The target was bacterial peptide deformylase.

Target sequence: MSLLNIRVYPDPILKEKIPESNIADEQLIKYFKIMPEIMYDNNGAGLAAPQIGIKERIITLDVGDGLLFMINPIIVEKSKEEETDEEGCLSVPGTYLDIIRSKSVTVEYYDEKLKKRSKKLKELAARAVQHEIDHLNGIIILDRVDRKTRLKAEMEYMDYIKKRY

Starting nanobody, numbered sequentially along the chain: EVQLQASGGGLVQAGGSLRLSCAASGSNFLITSWAWYRQSPGKERELVAKSSPRGTEYADSVKGRFTISNDAAKNTVDLQMNSLKPEDTAVYYCNAELAVLAARRRSGNNVWGQGTQVTVSS

Predicted complex (target, then binder):
């Protein structure tokens, strides 16, 4: 059972660009047991390690096709085609914003067996992986909208958090 | 926008069976768990069955008689109700929890279907 809490805005870890993880460190695979449990328990389609206070470039995804575990994920190709759709985030609870993402991406990464992989992702999976990689770069959905939209969302978010915590 | 449509209710004699179905429609969504709730007049809505990554849960009053199942490809959930009793009479509601990434401003990550009446005569 994991006791790690989801870090929520304005926690400073969410603004940090996480350095490349050392793939020679076999201890990294311990997160394969931890991160999916936290992701599923919180109704996540994805989770990035900094969201639970871990400074590694590790994400997990499951958009209904099975679990993906990615160390040092890098988008090597993006479609020119984009889509705007609403996104929520475990680290900005109660906040929903219209976010533009590429409709498909190709991601290179190391898997839970520390093997290099390449995968083309589309639709919701493409949106999810772009969202989670943003967390590794210190970017949250509030950073992806214009200043007016961000200020309104921040005001509503602070009120939301005040009533619940 | 995600919408749930429930069906399969009706009138049945005690000891009989019914199968409820609920289908989700919309775009760019992911359901993480399904549930069936029921409500009798003057009572609070109660959980009947839930299917989630943690497995299935059933209210004690329906264990062994009801089975929840879902089809991820079709975005549907069913409730097979066997050995029905008059006390199972209620309006049944399906509920879906959405992945937070794909939740919607209006519904949040929790979506409810319209109720379907189940009446079990003695």

All structures and binding effects described here were predicted by computation rather than measured.

## Round 1

Leu98Val and Asn109Val, both in the binder's CDR3, gave a higher predicted affinity and became part of the running best. Position 98 only grazed target Asn43 before and after, whereas Val109 packed against it, replacing faint contacts with target Asn43 and Tyr96. Binder Arg104 also gained a hydrogen bond to the backbone of target Glu86. The pair may have seated the loop better.

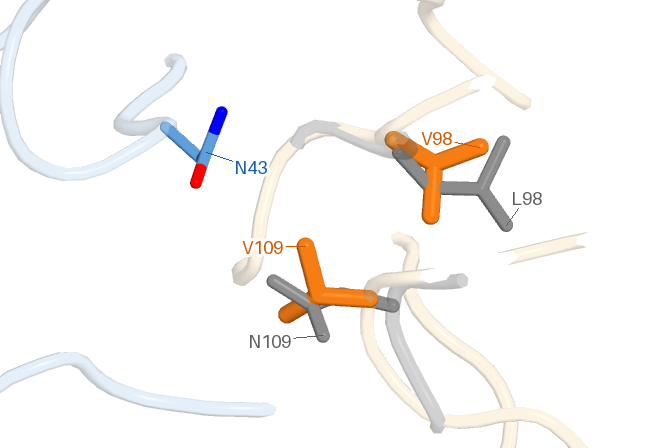
Leu98Val and Asn109Val beside target Asn43, with old side chains gray, new ones orange and target residues blue. Here and below, any dashes link polar atoms that lie close in one sampled model; the discussion ignores those that don't recur across predictions.

## Round 2

With Val100Ile and Arg104Lys in CDR3, predicted affinity was about the same, and neither was kept. Like valine, Ile100 formed backbone hydrogen bonds with target Asn43 and Gly88 and lay against both, along with Cys89 and Leu90. Lys104 preserved the positive charge and the salt bridge to target Asp85. The two contacts gained in round 1 disappeared at no evident net cost.

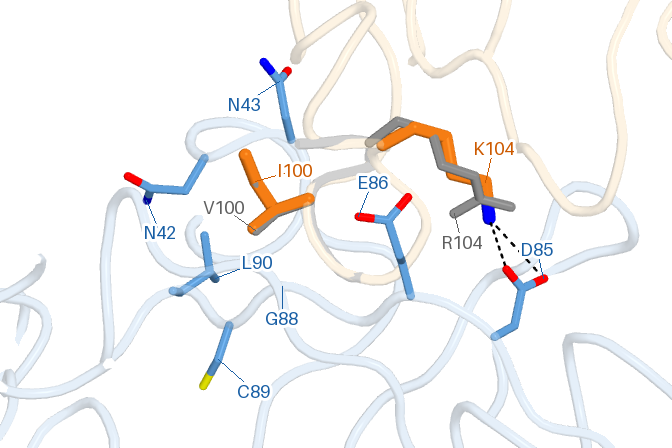
Val100Ile and Arg104Lys with target Asn43, Asp85, Glu86 and Gly88 to Leu90.

## Round 3

Pro53Val in CDR2, combined with Leu101Val, Arg105Met and Gly108Ala in CDR3, made predicted affinity far lower. The variant could not be placed reliably on the target and was discarded. Binder Leu101 had nestled among target Ala45, Glu87, Ala128 and His131, a pocket that the shorter valine might fill poorly, although any of the four substitutions could have contributed.

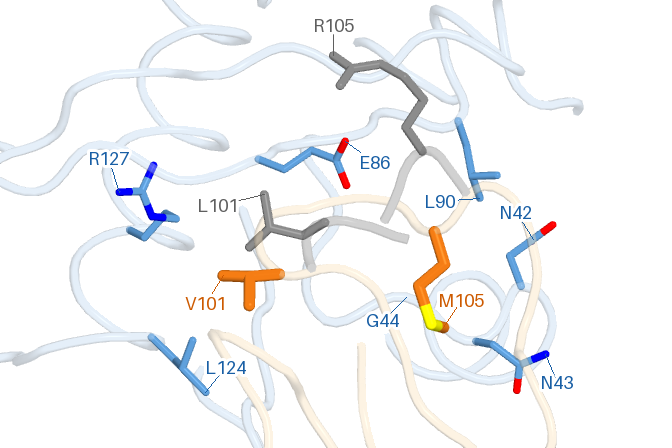
Leu101Val and Arg105Met with target Asn43, Glu86, Leu90, Leu124 and Arg127.

## Round 4

The CDR3 substitutions Val100Ile, Leu101Phe, Ala103Pro and Val109Ala sharply lowered predicted affinity and were dropped. No dependable binding mode emerged. Since Ile100 had been tolerated in round 2, the others were likelier causes: phenylalanine may have crowded the leucine pocket, or proline may have distorted the loop.

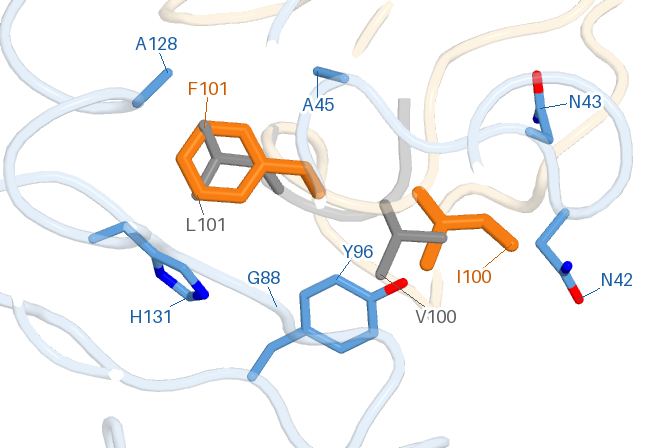
Leu101Phe and Val100Ile with target Asn43, Ala45, Gly88, Ala128 and His131.

## Round 5

After Asn28Tyr in CDR1 and Ala99Val in CDR3, predicted affinity was much lower, so the running best stood. Asn28 had hydrogen-bonded to target Asp85, and Ala99 had rested against target Ala45. Larger side chains might disrupt either contact, but the variant's position was too uncertain to show this.

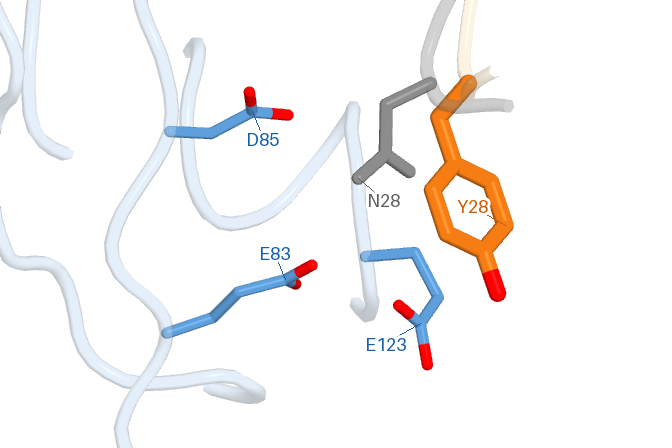
Asn28Tyr, laid onto the earlier design's pose, near target Glu83, Asp85 and Glu123.

## Round 6

Leu30Tyr in CDR1 and Ala99Tyr in CDR3 also gave a far lower predicted affinity and were rejected. Leu30 had made hydrophobic contacts with target Val63 and Leu124, while Ala99 had presented just a methyl group to target Ala45. One or both tyrosines may have been too bulky, though no reliable complex was available for inspection.

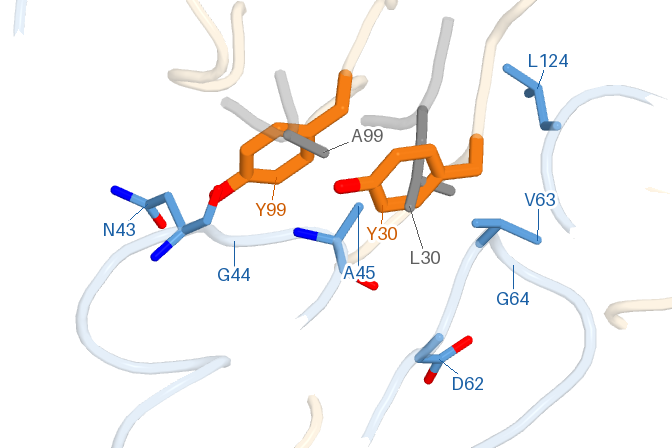
Leu30Tyr and Ala99Tyr with target Asn43, Ala45, Val63 and Leu124.

## Round 7

Arg54Met in CDR2 and Val109Ile in CDR3 left predicted affinity essentially unchanged and were not carried forward. Position 54 traded a salt bridge with target Asp41 for packing against target Glu37 and Tyr40, while Ile109 only brushed target Asn43. Methionine's flexible, nonpolar chain may have compensated for the lost charge pair.

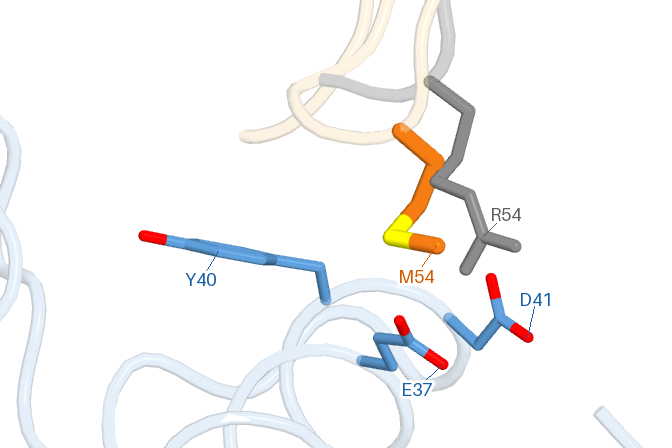
Arg54Met beside target Glu37, Tyr40 and Asp41.

## Round 8

Pairing Leu30Lys in CDR1 with Gly108Asp in CDR3 lowered predicted affinity greatly, and both were set aside. The binding geometry was unresolved. Lysine would bring a charge to the hydrophobic patch at target Val63 and Leu124. Gly108 had scarcely contacted target Tyr96, but its flexibility may have mattered to the loop.

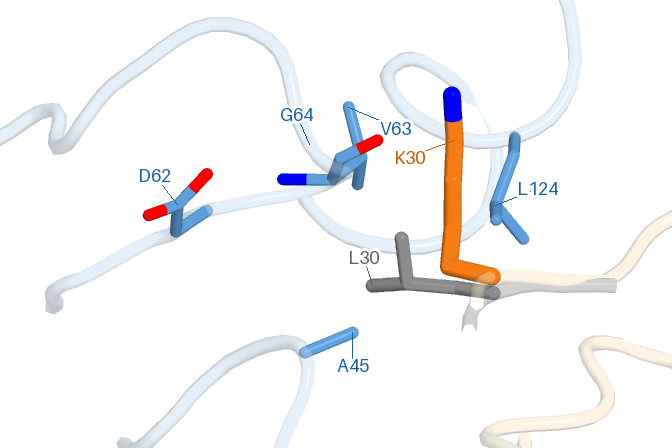
Leu30Lys, laid onto the earlier design's pose, near target Ala45, Asp62, Val63 and Leu124.

## Round 9

For Glu97Asn with Arg105Pro, both in CDR3, predicted affinity fell far below that of the running best, which was retained. Glu97 had hydrogen-bonded to target Asn43, and Arg105 had lain against target Tyr96 while bonding to its backbone. Proline cannot donate that bond and restricts the main chain, a plausible reason why no convincing complex was found.

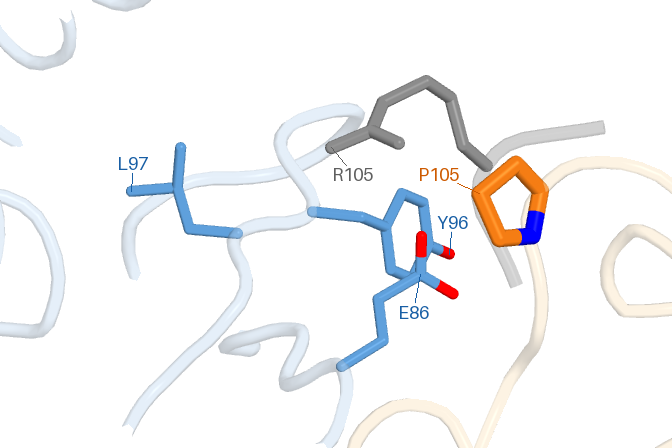
Arg105Pro with target Glu86, Tyr96 and Leu97.

## Round 10

Val98Thr and Leu101Val in CDR3 produced a much lower predicted affinity and were discarded. The variant had no well-defined placement. Because Val98 had only skimmed target Asn43, suspicion fell on position 101, where a short, beta-branched side chain might not reach target Ala128 and His131.

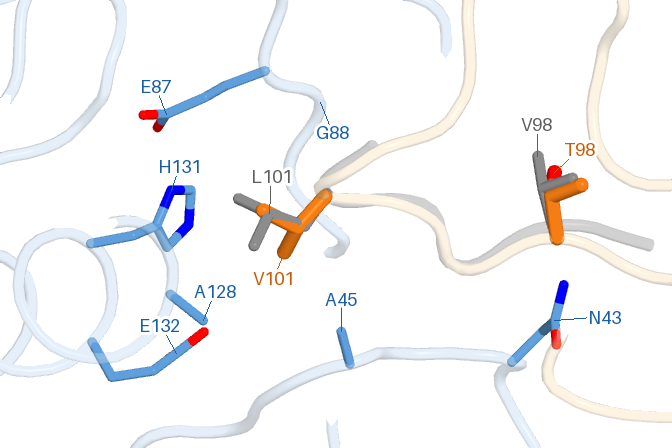
Leu101Val and Val98Thr with target Asn43, Ala45, Glu87, Ala128 and His131.

## Round 11

When Leu30Tyr in CDR1 was combined with Arg105Phe in CDR3, predicted affinity was far lower, and neither was adopted. Phenylalanine lacks the donor groups for arginine's hydrogen bond to the backbone of target Tyr96, and tyrosine may have fitted poorly against target Val63 and Leu124. Without a trustworthy structure, the cause remained open.

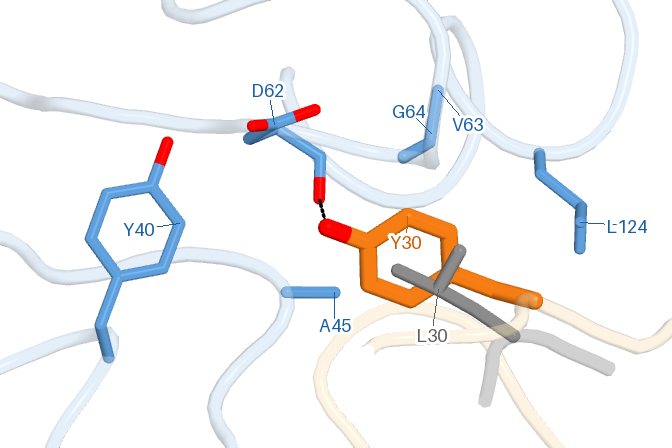
Leu30Tyr with target Tyr40, Ala45, Val63 and Leu124.

## Round 12

Leu101Ser and Val109Ile in CDR3 drove predicted affinity much lower and were not kept. No credible bound arrangement emerged. Ile109 had been tolerated in round 7, which pointed to serine: small and polar, it would leave most of the leucine pocket empty.

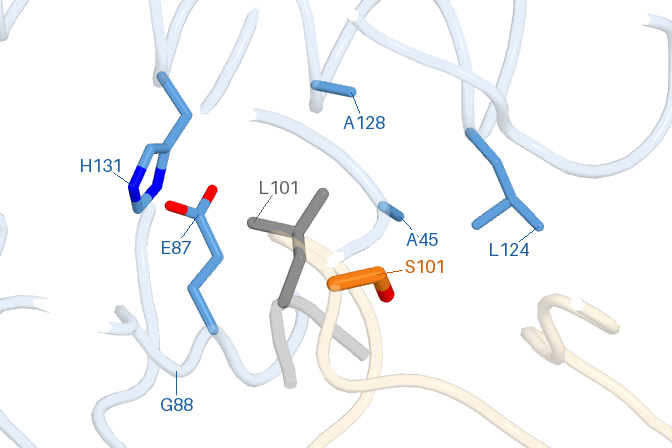
Leu101Ser with target Ala45, Glu87, Gly88, Ala128 and His131.

## Round 13

Val100Ile and Ala102Phe in CDR3 yielded a higher predicted affinity and a new running best. Ala102 had hardly reached target Leu124, whereas the phenyl ring packed against target Ala45, Val63, Leu124 and Arg127. Ile100 reproduced valine's contacts, so covering this largely hydrophobic surface was the likelier source of the gain, though it was not tested alone. As in round 2, binder Val109 lost its packing and Arg104 its bond to the target backbone.

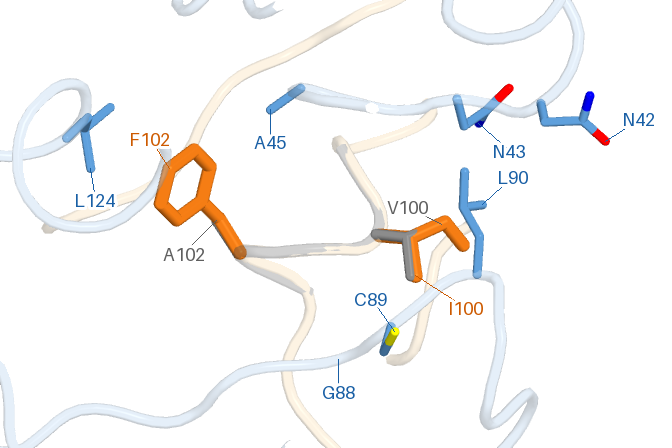
Val100Ile and Ala102Phe with target Asn43, Ala45, Gly88, Leu90 and Leu124.

## Round 14

With Thr32Asn in CDR1, Pro53Ile in CDR2, and Glu97Gln and Arg104Lys in CDR3, predicted affinity was higher again, and all four entered the running best. Thr32 had leaned on target Asn43; the new amide hydrogen-bonded to that residue and to the target backbone at Asn43 and Gly44. Gln97 lost glutamate's bond to target Asn43, but the backbone of binder Val98 gained one, and binder Asn28 added packing against target Asp85.

Ile53 kept the contact with target Tyr40, and Lys104 the salt bridge to target Asp85. The richer hydrogen bonding may explain the improvement, although no single substitution could be credited.

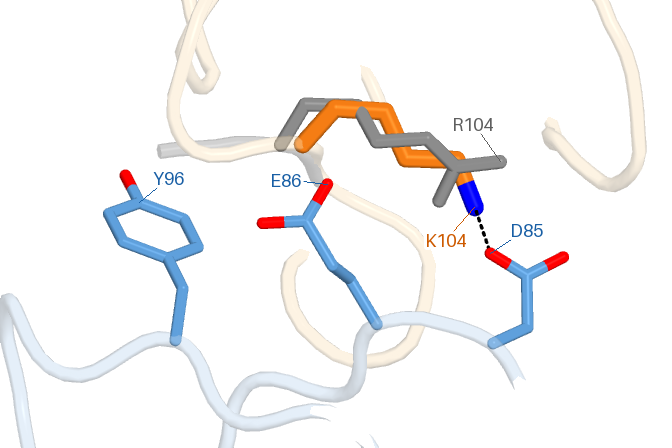
Arg104Lys beside target Asp85, Glu86 and Tyr96.

## Round 15

Asn28Thr in CDR1 and Arg105Tyr in CDR3 lowered predicted affinity, leaving the running best in place. Thr28 lay against target Leu124 instead of hydrogen-bonding to target Glu83 and Asp85. Tyr105 retained a main-chain bond to target Glu86 and packing against target Tyr96, but lost the bond to the latter's backbone. The added packing apparently did not repay these polar losses.

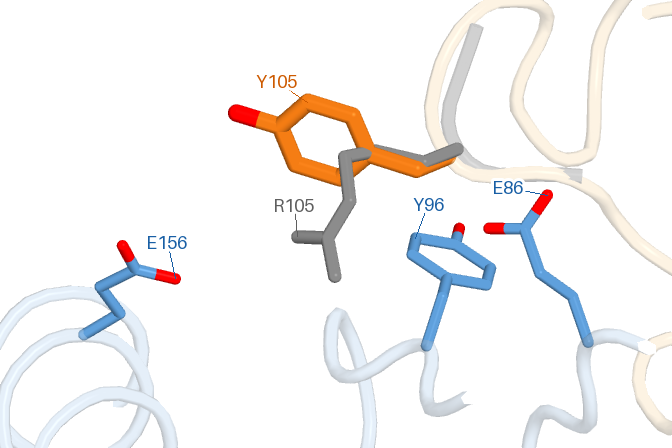
Arg105Tyr with target Glu86, Tyr96 and Glu156.

## The final design

The best design overall came from round 14. It carried Thr32Asn, Pro53Ile, Glu97Gln, Leu98Val, Val100Ile, Ala102Phe, Arg104Lys and Asn109Val, with a confidently modelled interface and a far higher predicted affinity than the starting nanobody.

Final sequence: EVQLQASGGGLVQAGGSLRLSCAASGSNFLINSWAWYRQSPGKERELVAKSSIRGTEYADSVKGRFTISNDAAKNTVDLQMNSLKPEDTAVYYCNAQVAILFAKRRSGVNVWGQGTQVTVSS

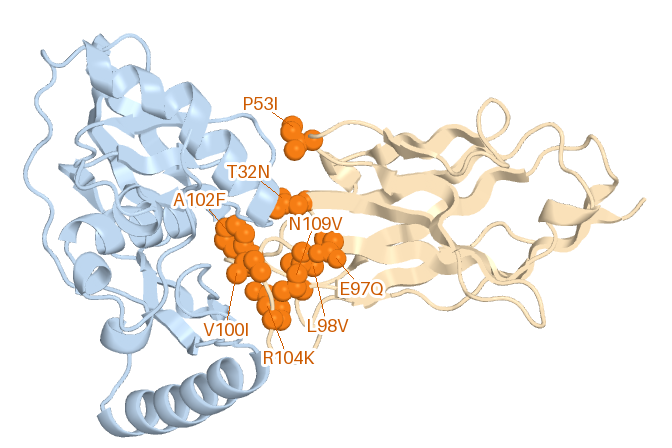
The final complex, with the target pale blue, the binder pale orange and side chains that differ from the start as orange spheres.

The predictions favored a hydrophobic core in CDR3: valine or isoleucine at 100 against target Gly88 to Leu90, leucine at 101 beside target Ala128 and His131, and phenylalanine at 102 over target Val63 and Leu124. Around it, they favored asparagine at 32 for target Asn43 and Gly44, asparagine at 28 and a positive charge at 104 for target Asp85, and arginine at 105 for target Tyr96. Binder positions 53 and 54 each accommodated an alternative side chain.

The predictions disfavored replacing binder Leu101 or Arg105, enlarging Ala99, or exchanging Leu30 for tyrosine or lysine, although each of these changes was tested only alongside others.